The target was a YgiT-type zinc finger domain-containing protein from Gammaproteobacteria, possibly represented by a single domain. Its binding site spanned cysteine-bearing loops, a short strand and the neighboring helix.

Target sequence: MNTRTCSICEMGQLILHTEMVTVEYLGQQDQIESQYSMCDYCNSEQAGADEARFNQLAMNAFKKQELKTV

Starting minibinder, 93 residues: GLSDEELIERFTERILAEFREFDLDVSRETAERAARRVVDAAETVESRVELYDRMPEAVEEELPGYPPWLLLHVTTSNFEFLARVQGLDMPPN

Modelled complex:
Amino acid sequence: MNTRTCSICEMGQLILHTEMVTVEYLGQQDQIESQYSMCDYCNSEQAGADEARFNQLAMNAFKKQELKTV
Amino acid sequence: GLSDEELIERFTERILAEFREFDLDVSRETAERAARRVVDAAETVESRVELYDRMPEAVEEELPGYPPWLLLHVTTSNFEFLARVQGLDMPPN
């Protein structure tokens, strides 16, 4: 199981979450997958480099889709 | 150390850069207000967990309507820097 120690409290493990979030681009609203991690000790929510990269790719795919429908 | 205004400027530039990376617009004035709220919150906290709990709230107050994960990434990427400025580098326990 690949988990990271929480960098905020240094006591918990970060658990990866994937959720659908509502986003808007060019006046269009849709839902895309979004990743973030939550510490199982301090309950902090974090978006590190891996999560940000995933979220960027999902957002870019959404933007490309919206541009094609113009 | 860095003065509060230097910290605010550093955060402002980071917010602008991250928004540009994701092709989202934000004014420098709005980014500065968000950065100021974060720096102000950092001065009143007593722990790393409290600082991290306060940072997303402070950013969100000035940047409503942006993707929550982006605001969270801004917080995550800059947390350790602020923690060190406030003497919250690492809990000794």

All structures and binding outcomes described here were computed, and none came from an assay.

In the starting model, binder helix 3 met the target loops around I8 and C42 and the strand from S44 to Q46. Helix 4 lay against target I8, E45 to A47, A52 and N55, while helix 1 reached target Q56. Each design added one mutation to the best sequence so far, the incumbent, and was compared with it.

The first design changed T to I at position 76, in helix 4. The threonine rested against target A47 and hydrogen-bonded to its backbone. As modeled, the mutation appeared to impair binding, and it was dropped. The variant could not be placed reliably on the target. Isoleucine has no hydroxyl, and the interface as it then stood may have depended on a polar contact here.

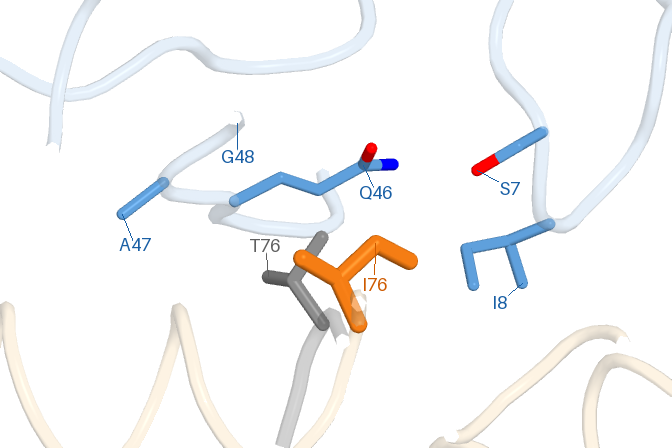
T to I at position 76, with the old side chain in gray, the new one in orange and target S7, I8, Q46, A47 and G48 in blue. Here and below, any dashes link polar atoms that lie close in one sampled model; some don't hold up in repeat predictions, and the text doesn't count them.

The second design changed L to N at position 72, where the helix 4 leucine lay along target E45, Q46 and A47. Incorporating asparagine was predicted to reduce affinity. No dependable binding mode emerged, possibly because a small polar amide covers this stretch less well than a nonpolar side chain.

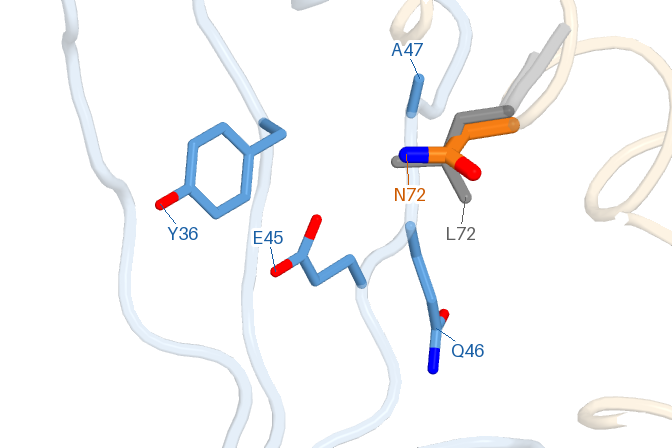
L to N at position 72, beside target Y36, E45, Q46 and A47.

The mutation M to L at position 90 altered a binder loop residue that touched target E10. Binding was expected to remain about the same, and the incumbent stayed. Leucine kept the E10 contact, while binder F22 gained target A52 and binder V49 lost target C9. Either nonpolar side chain seemed adequate here.

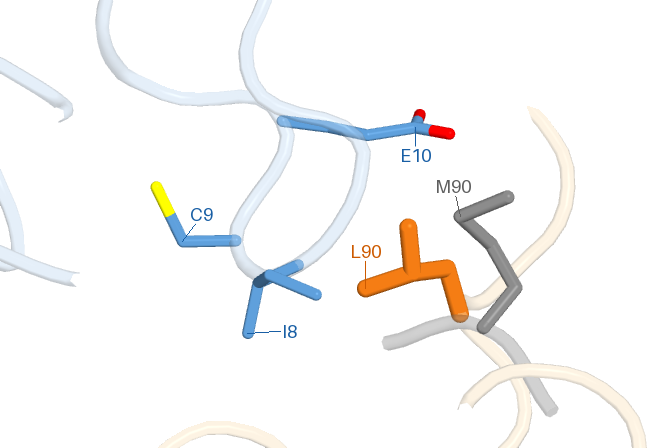
M to L at position 90, near target I8, C9 and E10.

The next design changed A to D at position 17, a helix 1 site with no persistent target contact. The variant was predicted to associate about as readily as the incumbent and was not kept. Aspartate also stayed clear of the target, which probably explains the tolerance, although binder F22 again picked up target A52.

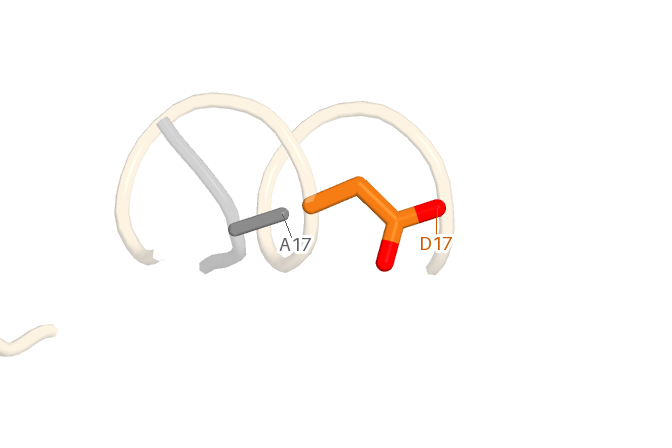
A to D at position 17, with no target residue close enough to be drawn.

In helix 3, V to G at position 49 replaced a side chain that sat against target C9 and C42. The computed call was weaker binding than the incumbent's. The variant's placement was uncertain, but glycine would remove nonpolar contact with the cysteines and could also loosen the helix.

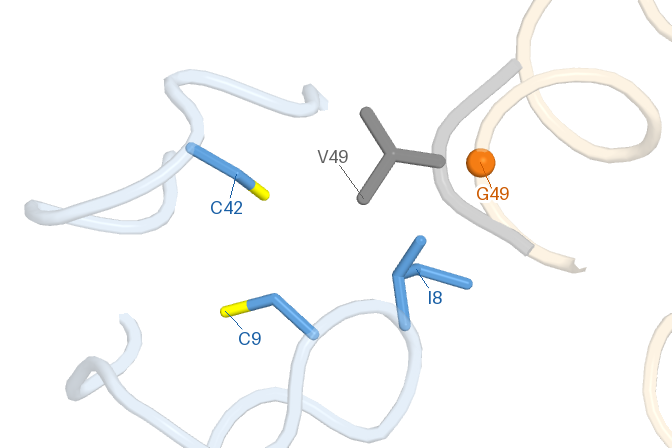
V to G at position 49, with target I8, C9 and C42.

Another design changed H to D at position 73, in helix 4. The histidine hydrogen-bonded to the backbone of target A47 and touched target A52. In the model, this mutation appeared to impair binding severely. No well-defined complex resulted. Aspartate is shorter and negatively charged, and it probably could reproduce neither the hydrogen bond nor the packing of the ring.

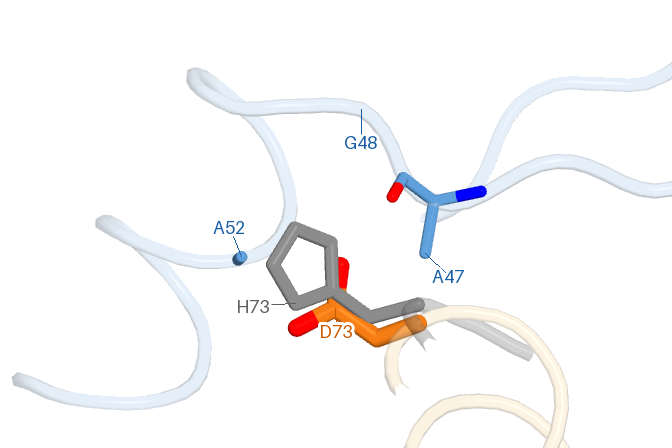
H to D at position 73, with the variant laid onto the earlier design's pose beside target A47, G48 and A52.

The mutation T to H at position 76 replaced the threonine bonded to the backbone of target A47. Introducing histidine was predicted to leave affinity essentially unaltered, so the incumbent stood. Binder H76 hydrogen-bonded to target Q46 and contacted Q46 and G48. Binder F22 gained target A52 and binder H73 gained target A47, whereas binder V49 lost target C9 and binder L72 lost target Q46 and A47. These gains and losses may have roughly canceled.

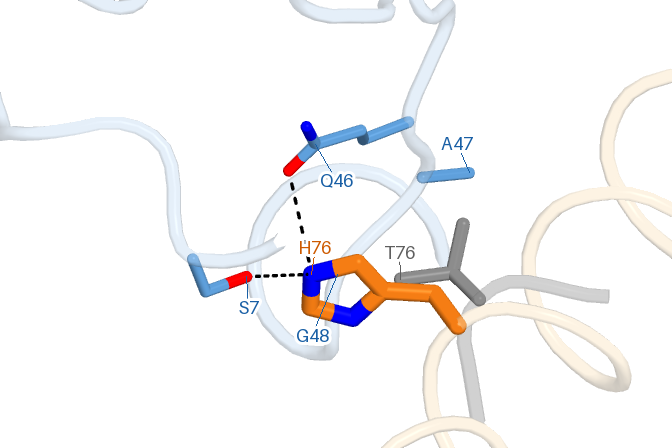
T to H at position 76, among target S7, Q46, A47 and G48.

The following design changed L to M at position 72, the residue covering target E45 to A47. The expectation was little change in binding, and the mutation was not carried forward. Methionine preserved those contacts and reached target Y36, and binder F22 gained target A52. Together with the asparagine result, this suggested that nonpolar coverage mattered more than extra reach.

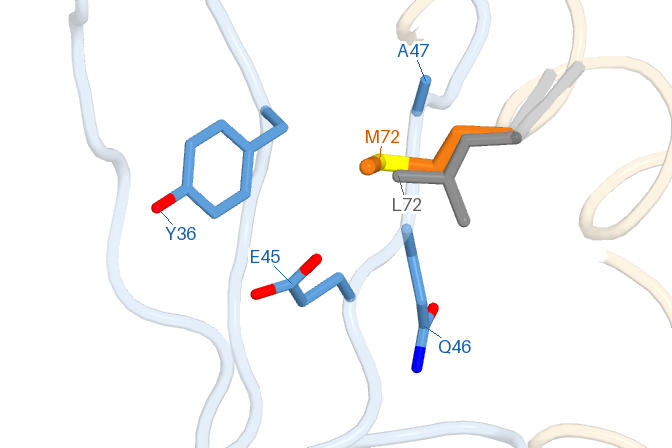
L to M at position 72, alongside target Y36, E45, Q46 and A47.

In helix 1, F to S at position 22 replaced a ring that leaned on target Q56. This variant was predicted to associate less readily than the incumbent. Its orientation on the target was unresolved. Serine was probably too small to cover the target helix as phenylalanine had.

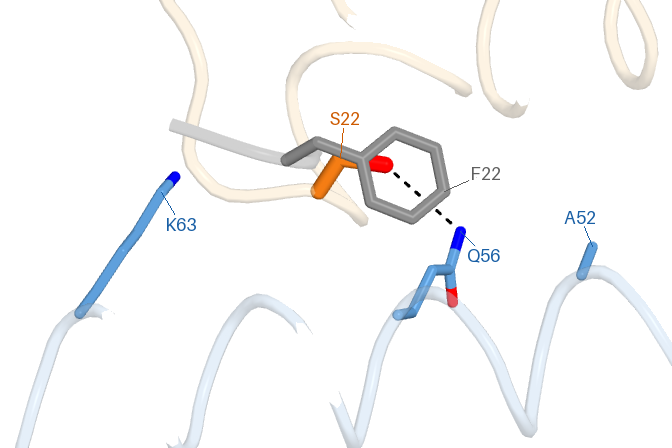
F to S at position 22, near target A52, Q56 and K63.

In helix 4, F to Y at position 79 modified a ring in contact with target I8. Predicted binding was weakened relative to the incumbent. The model offered no trustworthy arrangement, but the added hydroxyl may have been crowded or poorly solvated beside the nonpolar isoleucine.

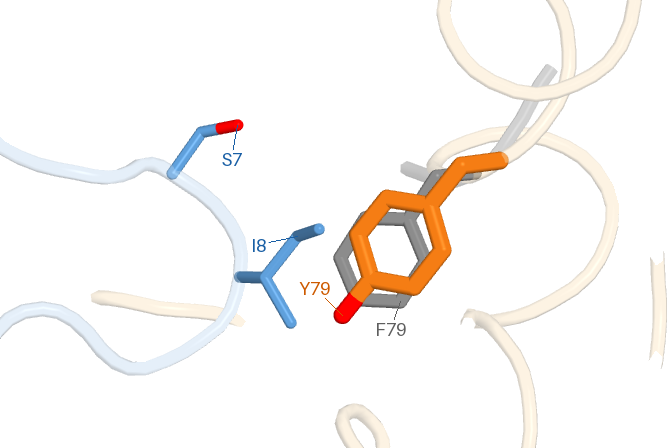
F to Y at position 79, next to target S7 and I8.

The next design changed H to M at position 73, exchanging the ring that bonded to the target A47 backbone and touched A52. When modeled, the mutation appeared to impair binding. No reliable contacts could be assigned. Methionine offers comparable bulk but cannot donate a side-chain hydrogen bond, suggesting that bulk alone was insufficient.

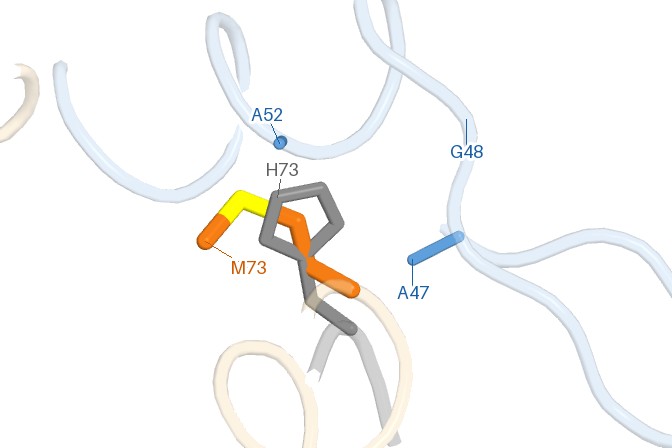
H to M at position 73, facing target A47, G48 and A52.

The mutation H to L at position 73 replaced the same partner of target A47 and A52. Incorporating leucine was predicted to reduce affinity sharply. The complex was again poorly defined. Loss of the histidine's hydrogen bond was a plausible cause for all three substitutions, although the contacts did not explain why methionine cost less.

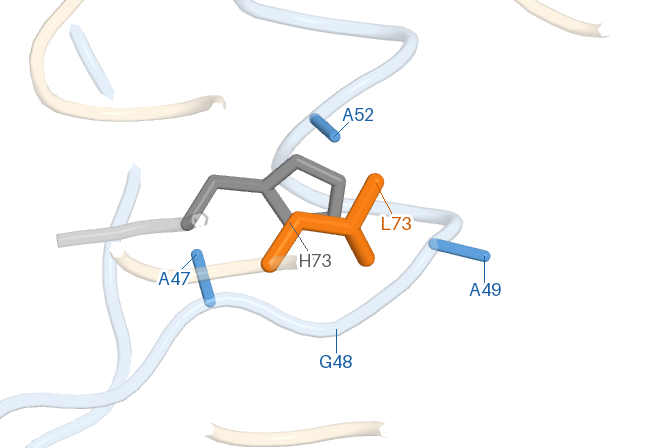
H to L at position 73, with target A47, G48, A49 and A52.

Still on the starting sequence, a design changed P to R at position 56, a helix 3 residue with no lasting target contact. The mutation was expected to strengthen binding greatly, and this design became the incumbent. Binder R56 formed a salt bridge with target E45. Binder R48 gained packing and a salt bridge with target E10, and binder F22 gained target A52, while binder Y52 lost target Q46. Pairing with the target's glutamates probably contributed, and removing a proline may also have steadied the helix.

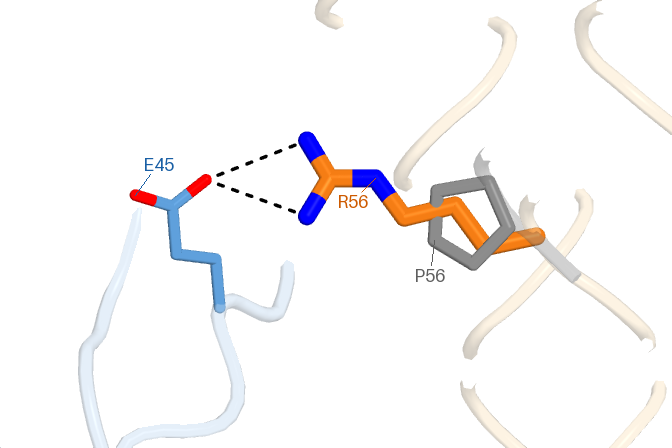
P to R at position 56, beside target E45.

With binder R56 in place, the next design changed T to I at position 76. In this incumbent, the threonine touched target Q46 and A47 and hydrogen-bonded to the A47 backbone. The variant was predicted to associate more readily and became the new incumbent. Isoleucine gave up the hydrogen bond and packed against target I8 and Q46, while binder H73 gained packing with target A47 and binder L72 lost it. The same mutation had been unfavorable in the starting sequence. An interface secured by salt bridges could perhaps afford to trade a polar contact for a nonpolar one.

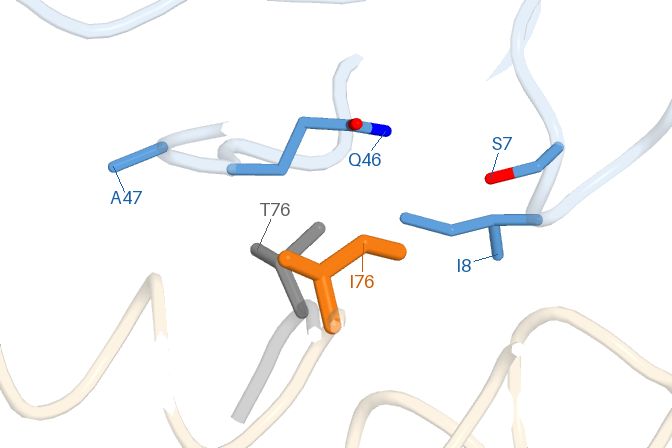
T to I at position 76, among target S7, I8, Q46 and A47.

On the sequence carrying both mutations, F to L at position 79 replaced the ring lying against target I8. The computed call was much weaker binding than the incumbent's, and phenylalanine was retained. Leucine still touched I8, but binder R48 lost its packing with target E10, and binder loop residue P92 lost target C9 and M11. Since tyrosine had also fared worse, the size and nonpolar character of phenylalanine may both have helped seat this target loop.

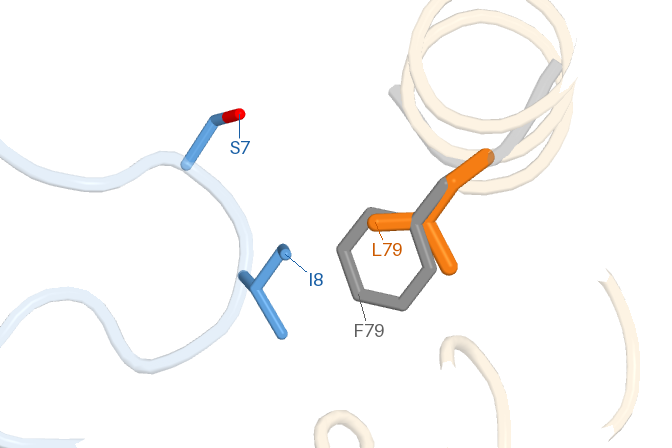
F to L at position 79, near target S7 and I8.

The mutation E to Q at position 18 altered a helix 1 residue that did not consistently meet the target. As modeled, it appeared to leave binding unaffected, and it was not adopted. Glutamine made no stable contact either, so the charge here probably mattered little.

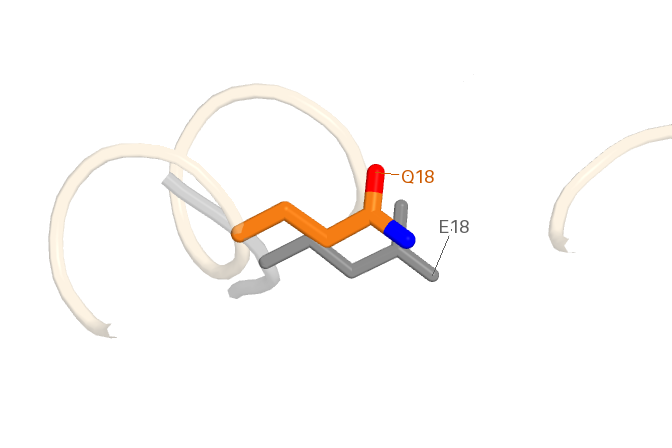
E to Q at position 18, with no target residue near enough to appear.

The best design overall combined P to R at position 56 with T to I at position 76. It was predicted to bind far better than the starting design, and its interface was modeled with confidence.

Final sequence: GLSDEELIERFTERILAEFREFDLDVSRETAERAARRVVDAAETVESRVELYDRMREAVEEELPGYPPWLLLHVTISNFEFLARVQGLDMPPN

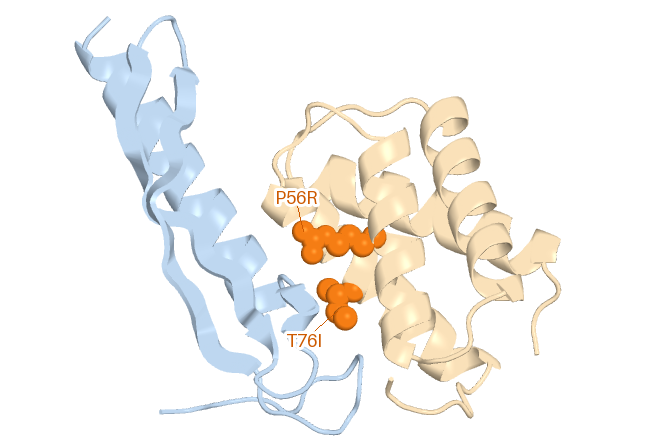
The whole final complex, with the target in pale blue, the binder in pale orange and the mutated side chains R56 and I76 as orange spheres.

Taken together, the predictions favored a binder that paired with the target's glutamates, hydrogen-bonded to its backbone and surrounded its I8 with nonpolar groups. On binder helix 3, this meant arginine at 56 for target E45 and arginine at 48 for target E10 and the S7 and I8 backbone. Binder Y52 bonded to the target E45 backbone, and binder V49 covered target C42, although positions 48 and 52 were never varied. On helix 4, the preferred residues were histidine at 73 for the target A47 backbone, phenylalanine at 79 for target I8, and leucine or methionine at 72 along the target strand. Isoleucine at 76 was favored only once R56 was present. On helix 1, the large ring of F22 suited target A52 and Q56.

The predictions disfavored replacing binder H73 with an acidic or purely nonpolar residue, exchanging F79 for tyrosine or leucine, and placing serine at 22, glycine at 49 or asparagine at 72. The mutations tried at binder positions 17, 18 and 90 made little predicted difference.